# Fitting a minibinder to a helical face of YjjG

How can a small protein grip a surface where greasy side chains lie among charged ones? It has to cover the nonpolar atoms while leaving each charge with water or a suitable partner. This site on the pyrimidine 5'-nucleotidase YjjG from Bacteroides sp. 214 poses that problem, with a methionine and a tryptophan flanked by arginine and glutamate.

Target sequence: MTGLKDIKVISFDYGGTLDLPGTHWFKFLWELIQTNFIQDIPVSKEDFWEAYVYGEQQLERIVVPLDTGLLGILRCKCQYEIDYLAERKLLPDISEERKKQLVARFASWIAMSIQEGNNYKENVEVLSKLSKTYQVNIVSNYYGNLKAILDEAGFLPYITHVIDSTVVGIRKPDSGIWKLAIEASRCRPEEMLVVGDSMKNDILPAQSLGCITVWLTKETSKEYDGIVIESLFELLQMLNAI

Starting binder sequence: DIEGAVEFLKKLAKEDEEAMKIVLAEKLEELKRRSGDGSLYKEFSRLYAQSPEGKKALAEYARNR

Co-folded model of the target and the binder:
């Protein structure tokens, strides 16, 4: 706890951390399919995982307009996933028009579900309060449009640096992306608090540089002896208590 | 929070009215299933009906059920 008094900068992961409540995007999408799309996407979890990975790989290869919002990215992502499944004959035989409609429905339902979730508004409030004391950065594997996503979500007024992996050409878990955050912030590593939901992508790489880490998770772990929170409100409470 | 879903549908209506109609219908059916007494369906409908676009879309849903 004594290292927390020296913190000047808080760097957040975005995906699974600010947009979801410590939940991996694949898990979120899979549960949404099981609840709302089982008739349209009647595939195994393994087959959907392969489609999900394919979609992420395709999004890494394309250049999207920098002003692309969440629904725009989700339409691309869902198009790749559905095309993957249809090409491998894992979906019911459907026309191209019905496939186009399924992509639009799925992408829109995902975006609506995030908006309905309400953690989003709570997280904006947390960052608003933290930004009064700390420099706040966002560091994420993303598609080049992270700044537009943050603006759409209402986070952007409270953020000093936005580091999008596609823009900078370095992806997590390469610790170089966190090193860029440290350099941009003009701080020592021990003055940066790194908050993320991924042990592999966020926590271990940031620890390797000497940053203090906070793992956002609803899971338990026997191997991590650092700070764990289940919500960003807990982070705010912890920092206010020092 | 159904208010977030209502806000999303208002935005979607401006960008893609056909997608909005489809998603609205599916959301209303989901809310009927979640709420045996219809309270969530009624509150969602009341909130979305506050806009002219929402009122029109709800009327179309009722006709096409």
């Amino acid at each position: 706890m004594t290292g927390l008094k020296d913190i000047k900068v808080i760097s957040f992961d975005y995906g699974g951390t600010l947009d979801l409540p410590g939940t991996h995007w694949f898990k979120f999408l899979w549960e949404l399919i099981q609840t709302n799309f089982i008739q349209d996407i009647p595939v195994s979890k393994e087959d959907f995982w392969e489609a999900y990975v394919y979609g992420e790989q395709q999004l890494e290869r394309i250049v999207v307009p920098l002003d692309t919002g969440l629904l725009g990215i989700l339409r691309c992502k869902c198009q790749y996933e559905i095309d993957y499944l249809a090409e491998r004959k894992l979906l019911p035989d459907i026309s191209e028009e019905r496939k186009k409609q399924l992509v639009a429905r799925f992408a829109s339902w995902i975006a609506m579900s995030i908006q309905e979730g309400n953690n989003y508004k709570e997280n904006v409030e947390v960052l608003s309060k933290l930004s009064k004391t700390y420099q706040v950065n966002i560091v994420s594997n993303y598609y080049g449009n992270l700044k537009a996503i943050l603006d759409e979500a209402g986070f952007l007024p409270y953020i000093t640096h936005v580091i999008d992996s596609t823009v900078v050409g370095i992806r997590k878990p390469d610790s170089g992306i966190w090193k860029l955050a440290i350099e941009a912030s003009r701080c020592r590593p021990e003055e940066m608090l790194v908050v993320g939901d991924s042990m592999k992508n966020d926590i271990l790489p940031a620890q390797s540089l000497g940053c203090i880490t906070v793992w956002l998770t609803k899971e338990t772990s026997k191997e991590y002896d650092g700070i764990v929170i289940e919500s960003l409100f807990e982070l705010l409470q912890m920092l206010n208590a020092i | 929070d159904i208010e977030g879903a209502v806000e999303f549908l208002k935005k979607l209506a401006k960008e893609d009215e056909e997608a909005m109609k489809i998603v609205l219908a599916e959301k209303l059916e989901e809310l009927k299933r979640r709420s045996g007494d219809g309270s969530l369906y009624k509150e969602f409908s009341r909130l979305y009906a506050q806009s002219p676009e929402g009122k029109k879309a709800l009327a179309e849903y009722a006709r096409n059920r």

Every structure here is predicted, and every statement about binding is inferred from those structures, with nothing measured.

The 65-residue binder meets the target mainly through two helices. At the start, its first helix lays Phe8 and Leu9 against target Met112, while its second runs along target Arg105, Trp109 and Met112. Each variant is made from the best design so far and compared with it. All mutations are in the binder, and residues numbered above 65 belong to the target.

## 1. Position 1

What happens with serine in place of Asp1, at the binder's N-terminus?

Prediction: The variant ranks far better, and serine is carried forward. Both residues make the same backbone-to-backbone hydrogen bond with target Glu116, so the contacts do not explain the gain. Removing a negative side chain near that glutamate may ease repulsion.

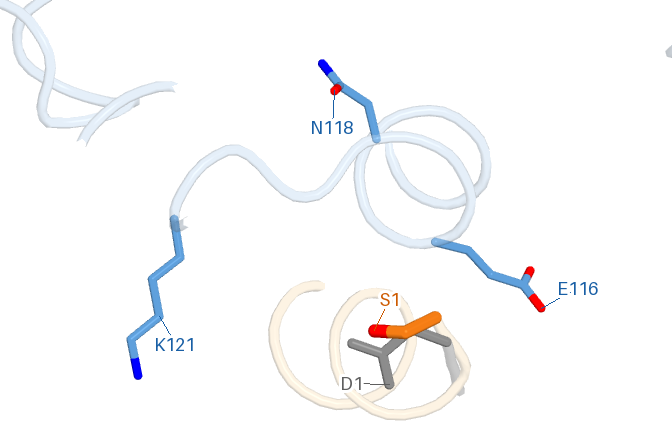
Serine (orange) in place of Asp1 (gray), with target Glu116, Asn118 and Lys121 in blue. Dashes in these pictures mark polar contacts in a single prediction; the description keeps to bonds found in a majority of the models.

## 2. Position 9

How does the first helix respond to phenylalanine in place of Leu9?

Prediction: This design is predicted to bind far more tightly and becomes the best so far. Either side chain rests on target Met112, but an aromatic ring may suit the methionine's polarizable sulfur better. Binder Val23 also gains packing against target Arg105 and Ser108, and Glu26 gains a hydrogen bond to Trp109, while Ala5 leaves Met112.

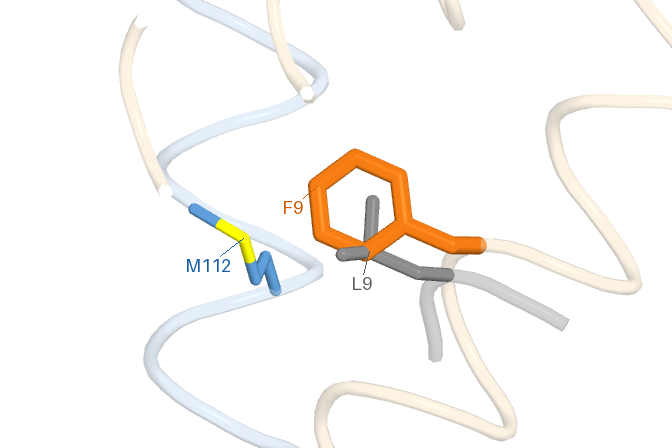
Phenylalanine in place of Leu9, with target Met112.

## 3. Position 9

What about valine in place of Phe9?

Prediction: It ranks far lower, so phenylalanine stays. Where the ring lay against target Met112, the valine variant has no reliably modelled pose. Valine is probably too short to fill the same space, and its branching near the backbone is less favorable in a helix.

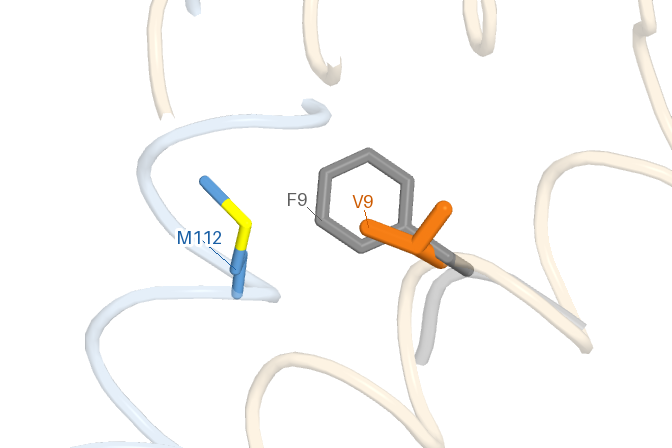
Valine in place of Phe9, with target Met112.

## 4. Positions 16 and 18

What follows from glutamate in place of Asp16, in the loop between the helices, together with lysine in place of Glu18, in the second helix?

Prediction: The pair gives a far poorer predicted binder and is dropped. Asp16 packs against target Arg75 and forms a salt bridge with it, whereas Glu16 finds no lasting partner. Lys18 removes a like-charge pairing with target Glu97 but only grazes Gln101, and binder Leu12 gains contact with Leu71. The lost bridge is a plausible cause, though the two effects cannot be separated.

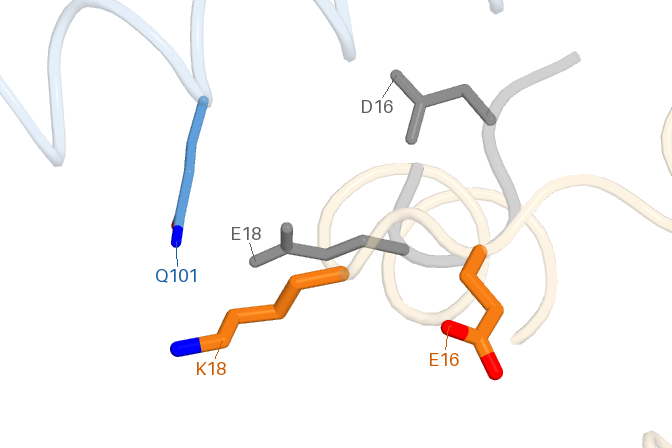
Glutamate in place of Asp16 and lysine in place of Glu18, with target Gln101 and the old binder laid onto the new pose.

## 5. Position 4

How does glutamate in place of Gly4, in the first helix, fare?

Prediction: It ranks far worse, and glycine remains. Glycine only brushes target Gln115 and Glu116. Glutamate packs against Gln115, Asn118 and Lys121, adding a backbone hydrogen bond with Gln115 and a salt bridge with Lys121. However, binder Val23 loses Met112, so the new polar contacts may come at the expense of more valuable nonpolar packing.

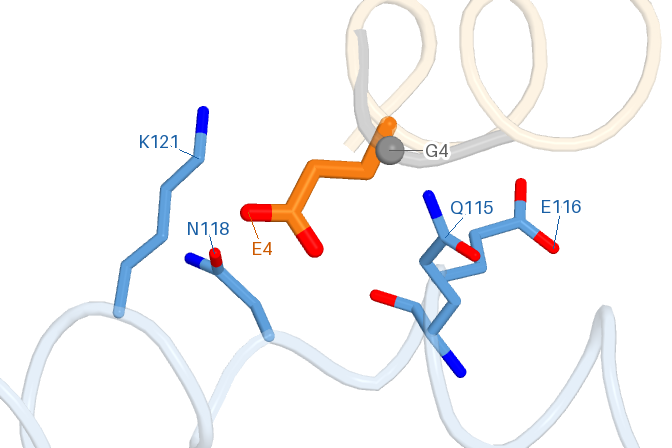
Glutamate in place of Gly4, with target Gln115, Glu116, Asn118 and Lys121.

## 6. Position 8

What does tryptophan in place of Phe8 do in the first helix?

Prediction: Binding is predicted to be far weaker, and the mutation is set aside. Phe8 sits against target Ser108, Ala111, Met112 and Gln115, but with tryptophan the binder cannot be placed with confidence. The double ring may be too bulky for that space.

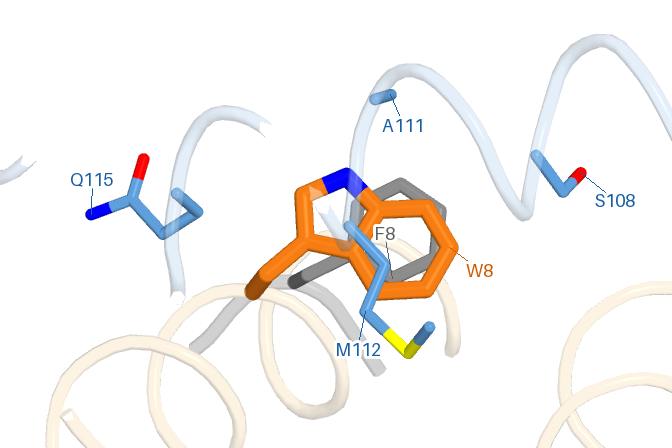
Tryptophan in place of Phe8, with target Ser108, Ala111, Met112 and Gln115.

## 7. Positions 8 and 18

And what of isoleucine in place of Phe8, combined with asparagine in place of Glu18?

Prediction: The variant ranks far lower, and neither mutation is kept. Ile8 still meets target Met112 and Gln115 but misses Ser108 and Ala111. Asn18 removes the negative charge near Glu97 without making a stable contact. Binder Lys11 also loses its salt bridge to Glu152, and Val23 leaves Ser108. Reduced coverage at position 8 could explain the fall, although Asn18 may contribute.

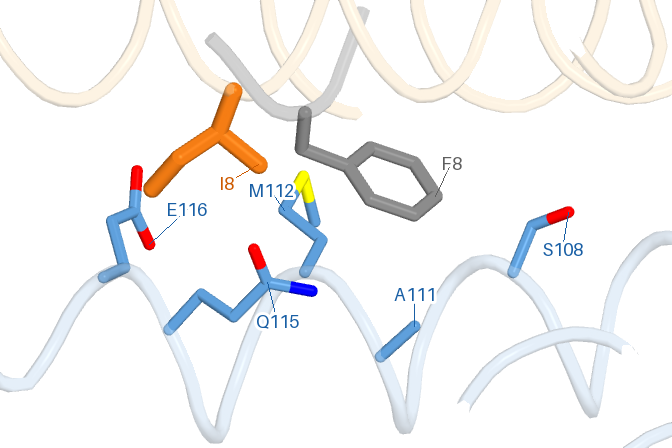
Isoleucine in place of Phe8, with target Ser108, Ala111, Met112, Gln115 and Glu116.

## 8. Position 11

What is the effect of threonine in place of Lys11, in the first helix?

Prediction: The ranking is about the same, and the design keeps lysine. The salt bridge to target Glu152 disappears, and threonine makes no steady contact of its own. Such a bridge may be worth little when water can solvate both charges instead.

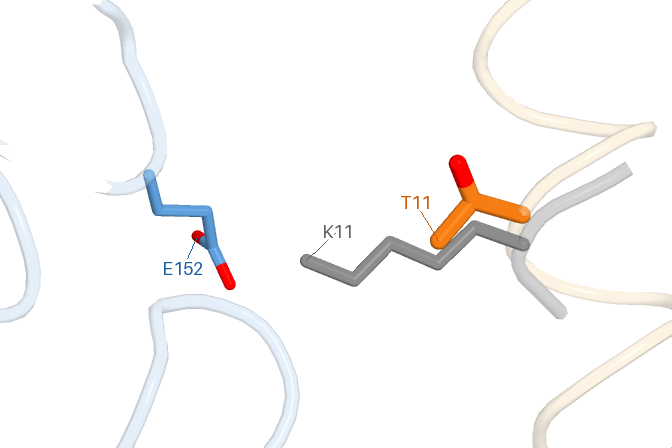
Threonine in place of Lys11, with target Glu152.

## 9. Position 15

How does tryptophan in place of Glu15, at the end of the first helix, compare?

Prediction: This is a far poorer predicted binder, so glutamate stays. Glu15 hardly reaches target Leu71, while tryptophan lies against both Leu71 and Arg75. Binder Phe8 gains Leu71 and Leu12 gains Ser108, but Lys27 and Glu30 both leave Trp109, and Lys11 loses its bridge. The large ring may tilt the binder away from the target's tryptophan.

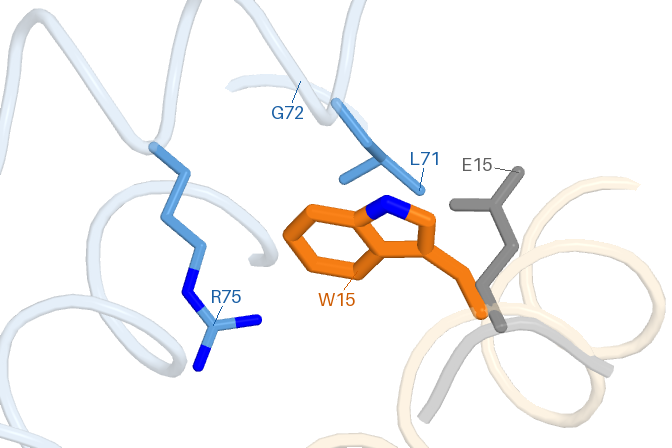
Tryptophan in place of Glu15, with target Leu71, Gly72 and Arg75.

## 10. Position 16

What happens in the loop with tryptophan in place of Asp16?

Prediction: It ranks far worse, and aspartate is retained. No trustworthy pose emerges, but tryptophan cannot replace the salt bridge to target Arg75. Together with variant 4, this suggests that the loop suits a short, acidic side chain.

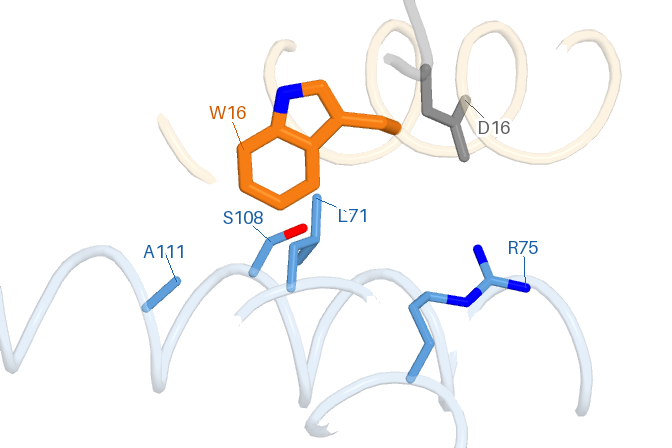
Tryptophan in place of Asp16, with target Leu71, Arg75, Ser108 and Ala111.

## 11. Positions 2 and 26

What comes of proline in place of Ile2, in the first helix, plus aspartate in place of Glu26, in the second?

Prediction: The combination ranks lower and is not carried forward. Proline gives up a faint contact with target Glu116. Asp26 keeps the salt bridge to Arg105 and the packing against Trp109, but loses the hydrogen bond to that tryptophan. Binder Val23 also comes away from Arg105, Trp109 and Met112. From this variant alone, either mutation could be responsible.

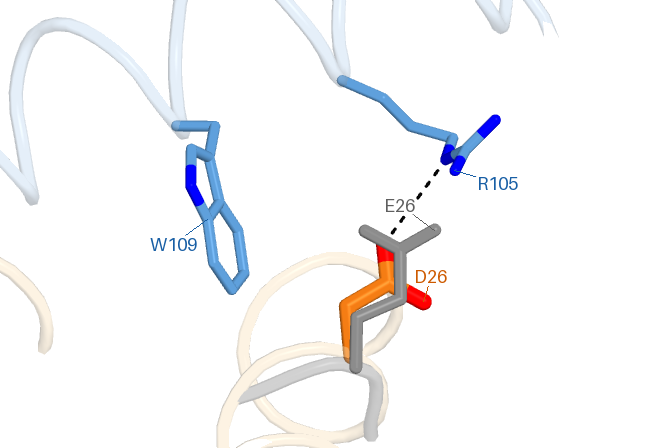
Aspartate in place of Glu26, with target Arg105 and Trp109.

## 12. Position 26

How about glycine in place of Glu26?

Prediction: The variant is predicted to bind far more weakly and is discarded. Glycine merely skims target Trp109, with no salt bridge or hydrogen bond, and binder Val23 loses Arg105 and Met112. Beyond removing these contacts, a flexible glycine may loosen the helix.

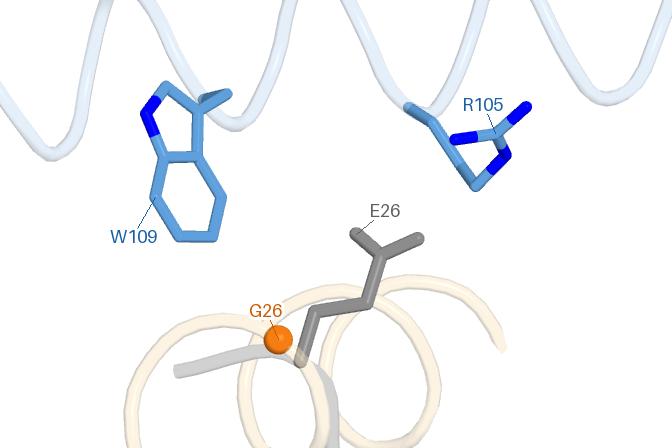
Glycine in place of Glu26, with target Arg105 and Trp109.

## 13. Position 7

Where does aspartate in place of Glu7, in the first helix, leave the design?

Prediction: It ranks about level, and Glu7 stays. In this design, either acid makes only glancing contact with target Gln115, so side-chain length probably matters little here.

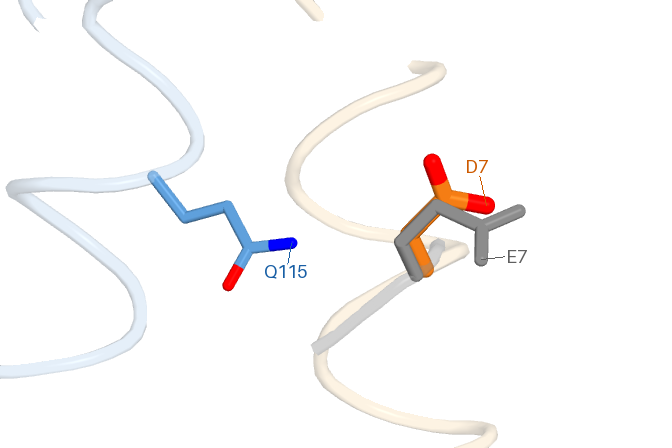
Aspartate in place of Glu7, with target Gln115.

## 14. Positions 2 and 19

What results from leucine in place of Ile2 together with isoleucine in place of Ala19?

Prediction: The pair makes a better predicted binder, and both mutations are carried forward. Position 2 still only brushes target Glu116. In the second helix, Ala19 scarcely reaches target Arg75 and Ala104, whereas Ile19 settles against Ala104. That added nonpolar contact is a plausible reason, but neither mutation is tested alone.

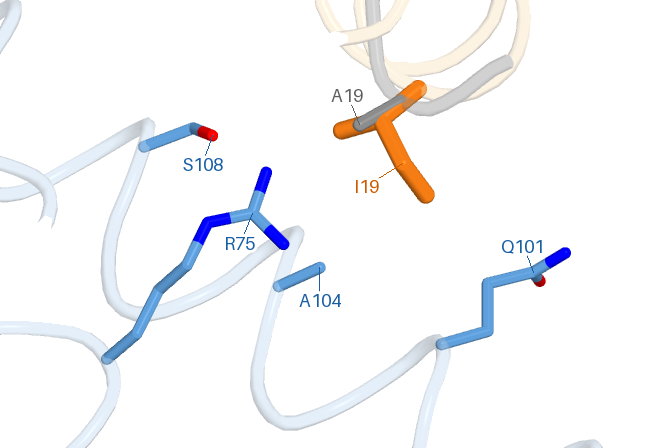
Isoleucine in place of Ala19, with target Arg75, Gln101, Ala104 and Ser108.

## 15. Position 26

What does aspartate in place of Glu26 do on its own?

Prediction: It ranks worse, so glutamate remains. Aspartate again keeps the Arg105 bridge and Trp109 packing without the hydrogen bond, and binder Val23 loses Arg105 and Met112. Target Arg75 also switches its salt bridge from binder Asp16 to Glu15. The charge is unchanged, which suggests that glutamate's extra reach matters.

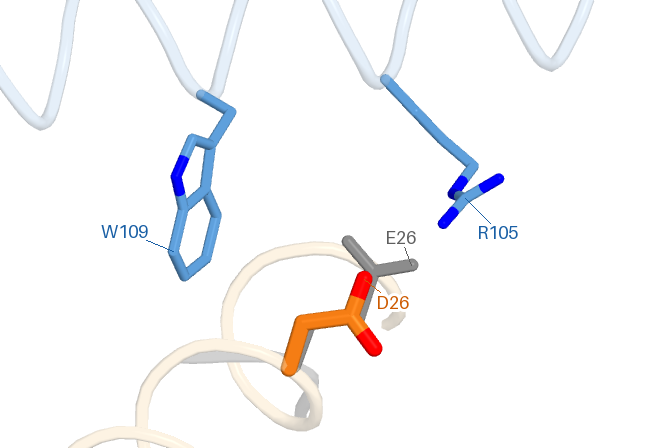
Aspartate in place of Glu26, with target Arg105 and Trp109.

## What the predictions favor

The best design overall is variant 14, which ranks far better than the start and has a confidently predicted interface. It carries serine in place of Asp1, leucine in place of Ile2, phenylalanine in place of Leu9 and isoleucine in place of Ala19.

Final binder sequence: SLEGAVEFFKKLAKEDEEIMKIVLAEKLEELKRRSGDGSLYKEFSRLYAQSPEGKKALAEYARNR

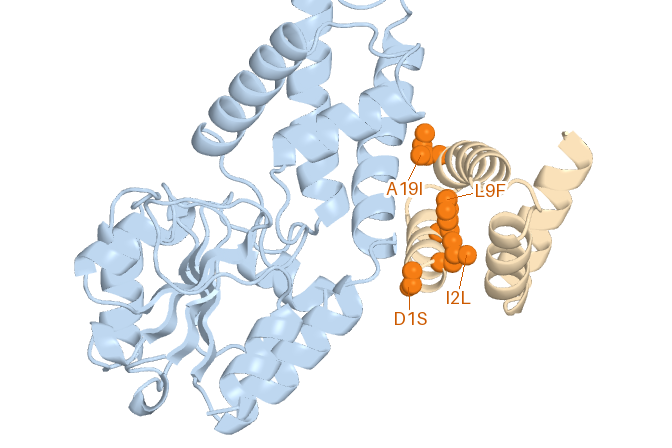
The whole final complex, with the target pale blue, the binder pale orange and side chains that differ from the start as orange spheres.

The predictions favor a nonpolar center around target Met112, built from binder Phe8, Phe9 and Val23. Phenylalanine is the best residue tried at both 8 and 9. Around that center, Glu26 has the length to engage both target Arg105 and Trp109, and the short acid Asp16 pairs with Arg75. Binder Lys27 and Glu30 cover Trp109, and Lys27 and Arg34 pair with Glu116, though these residues, like Val23, are never varied.

At the edges, the predictions prefer neutral serine to aspartate at position 1, and favor Leu2 and Ile19 as a pair. Positions 7 and 11 tolerate the mutations tried. The changes to avoid are tryptophan at 8, 15 or 16, valine at 9, glutamate at 4 and a shortened side chain at 26. Extra contacts at the rim appear to be a poor trade when they disturb the packing on target Met112 or Trp109.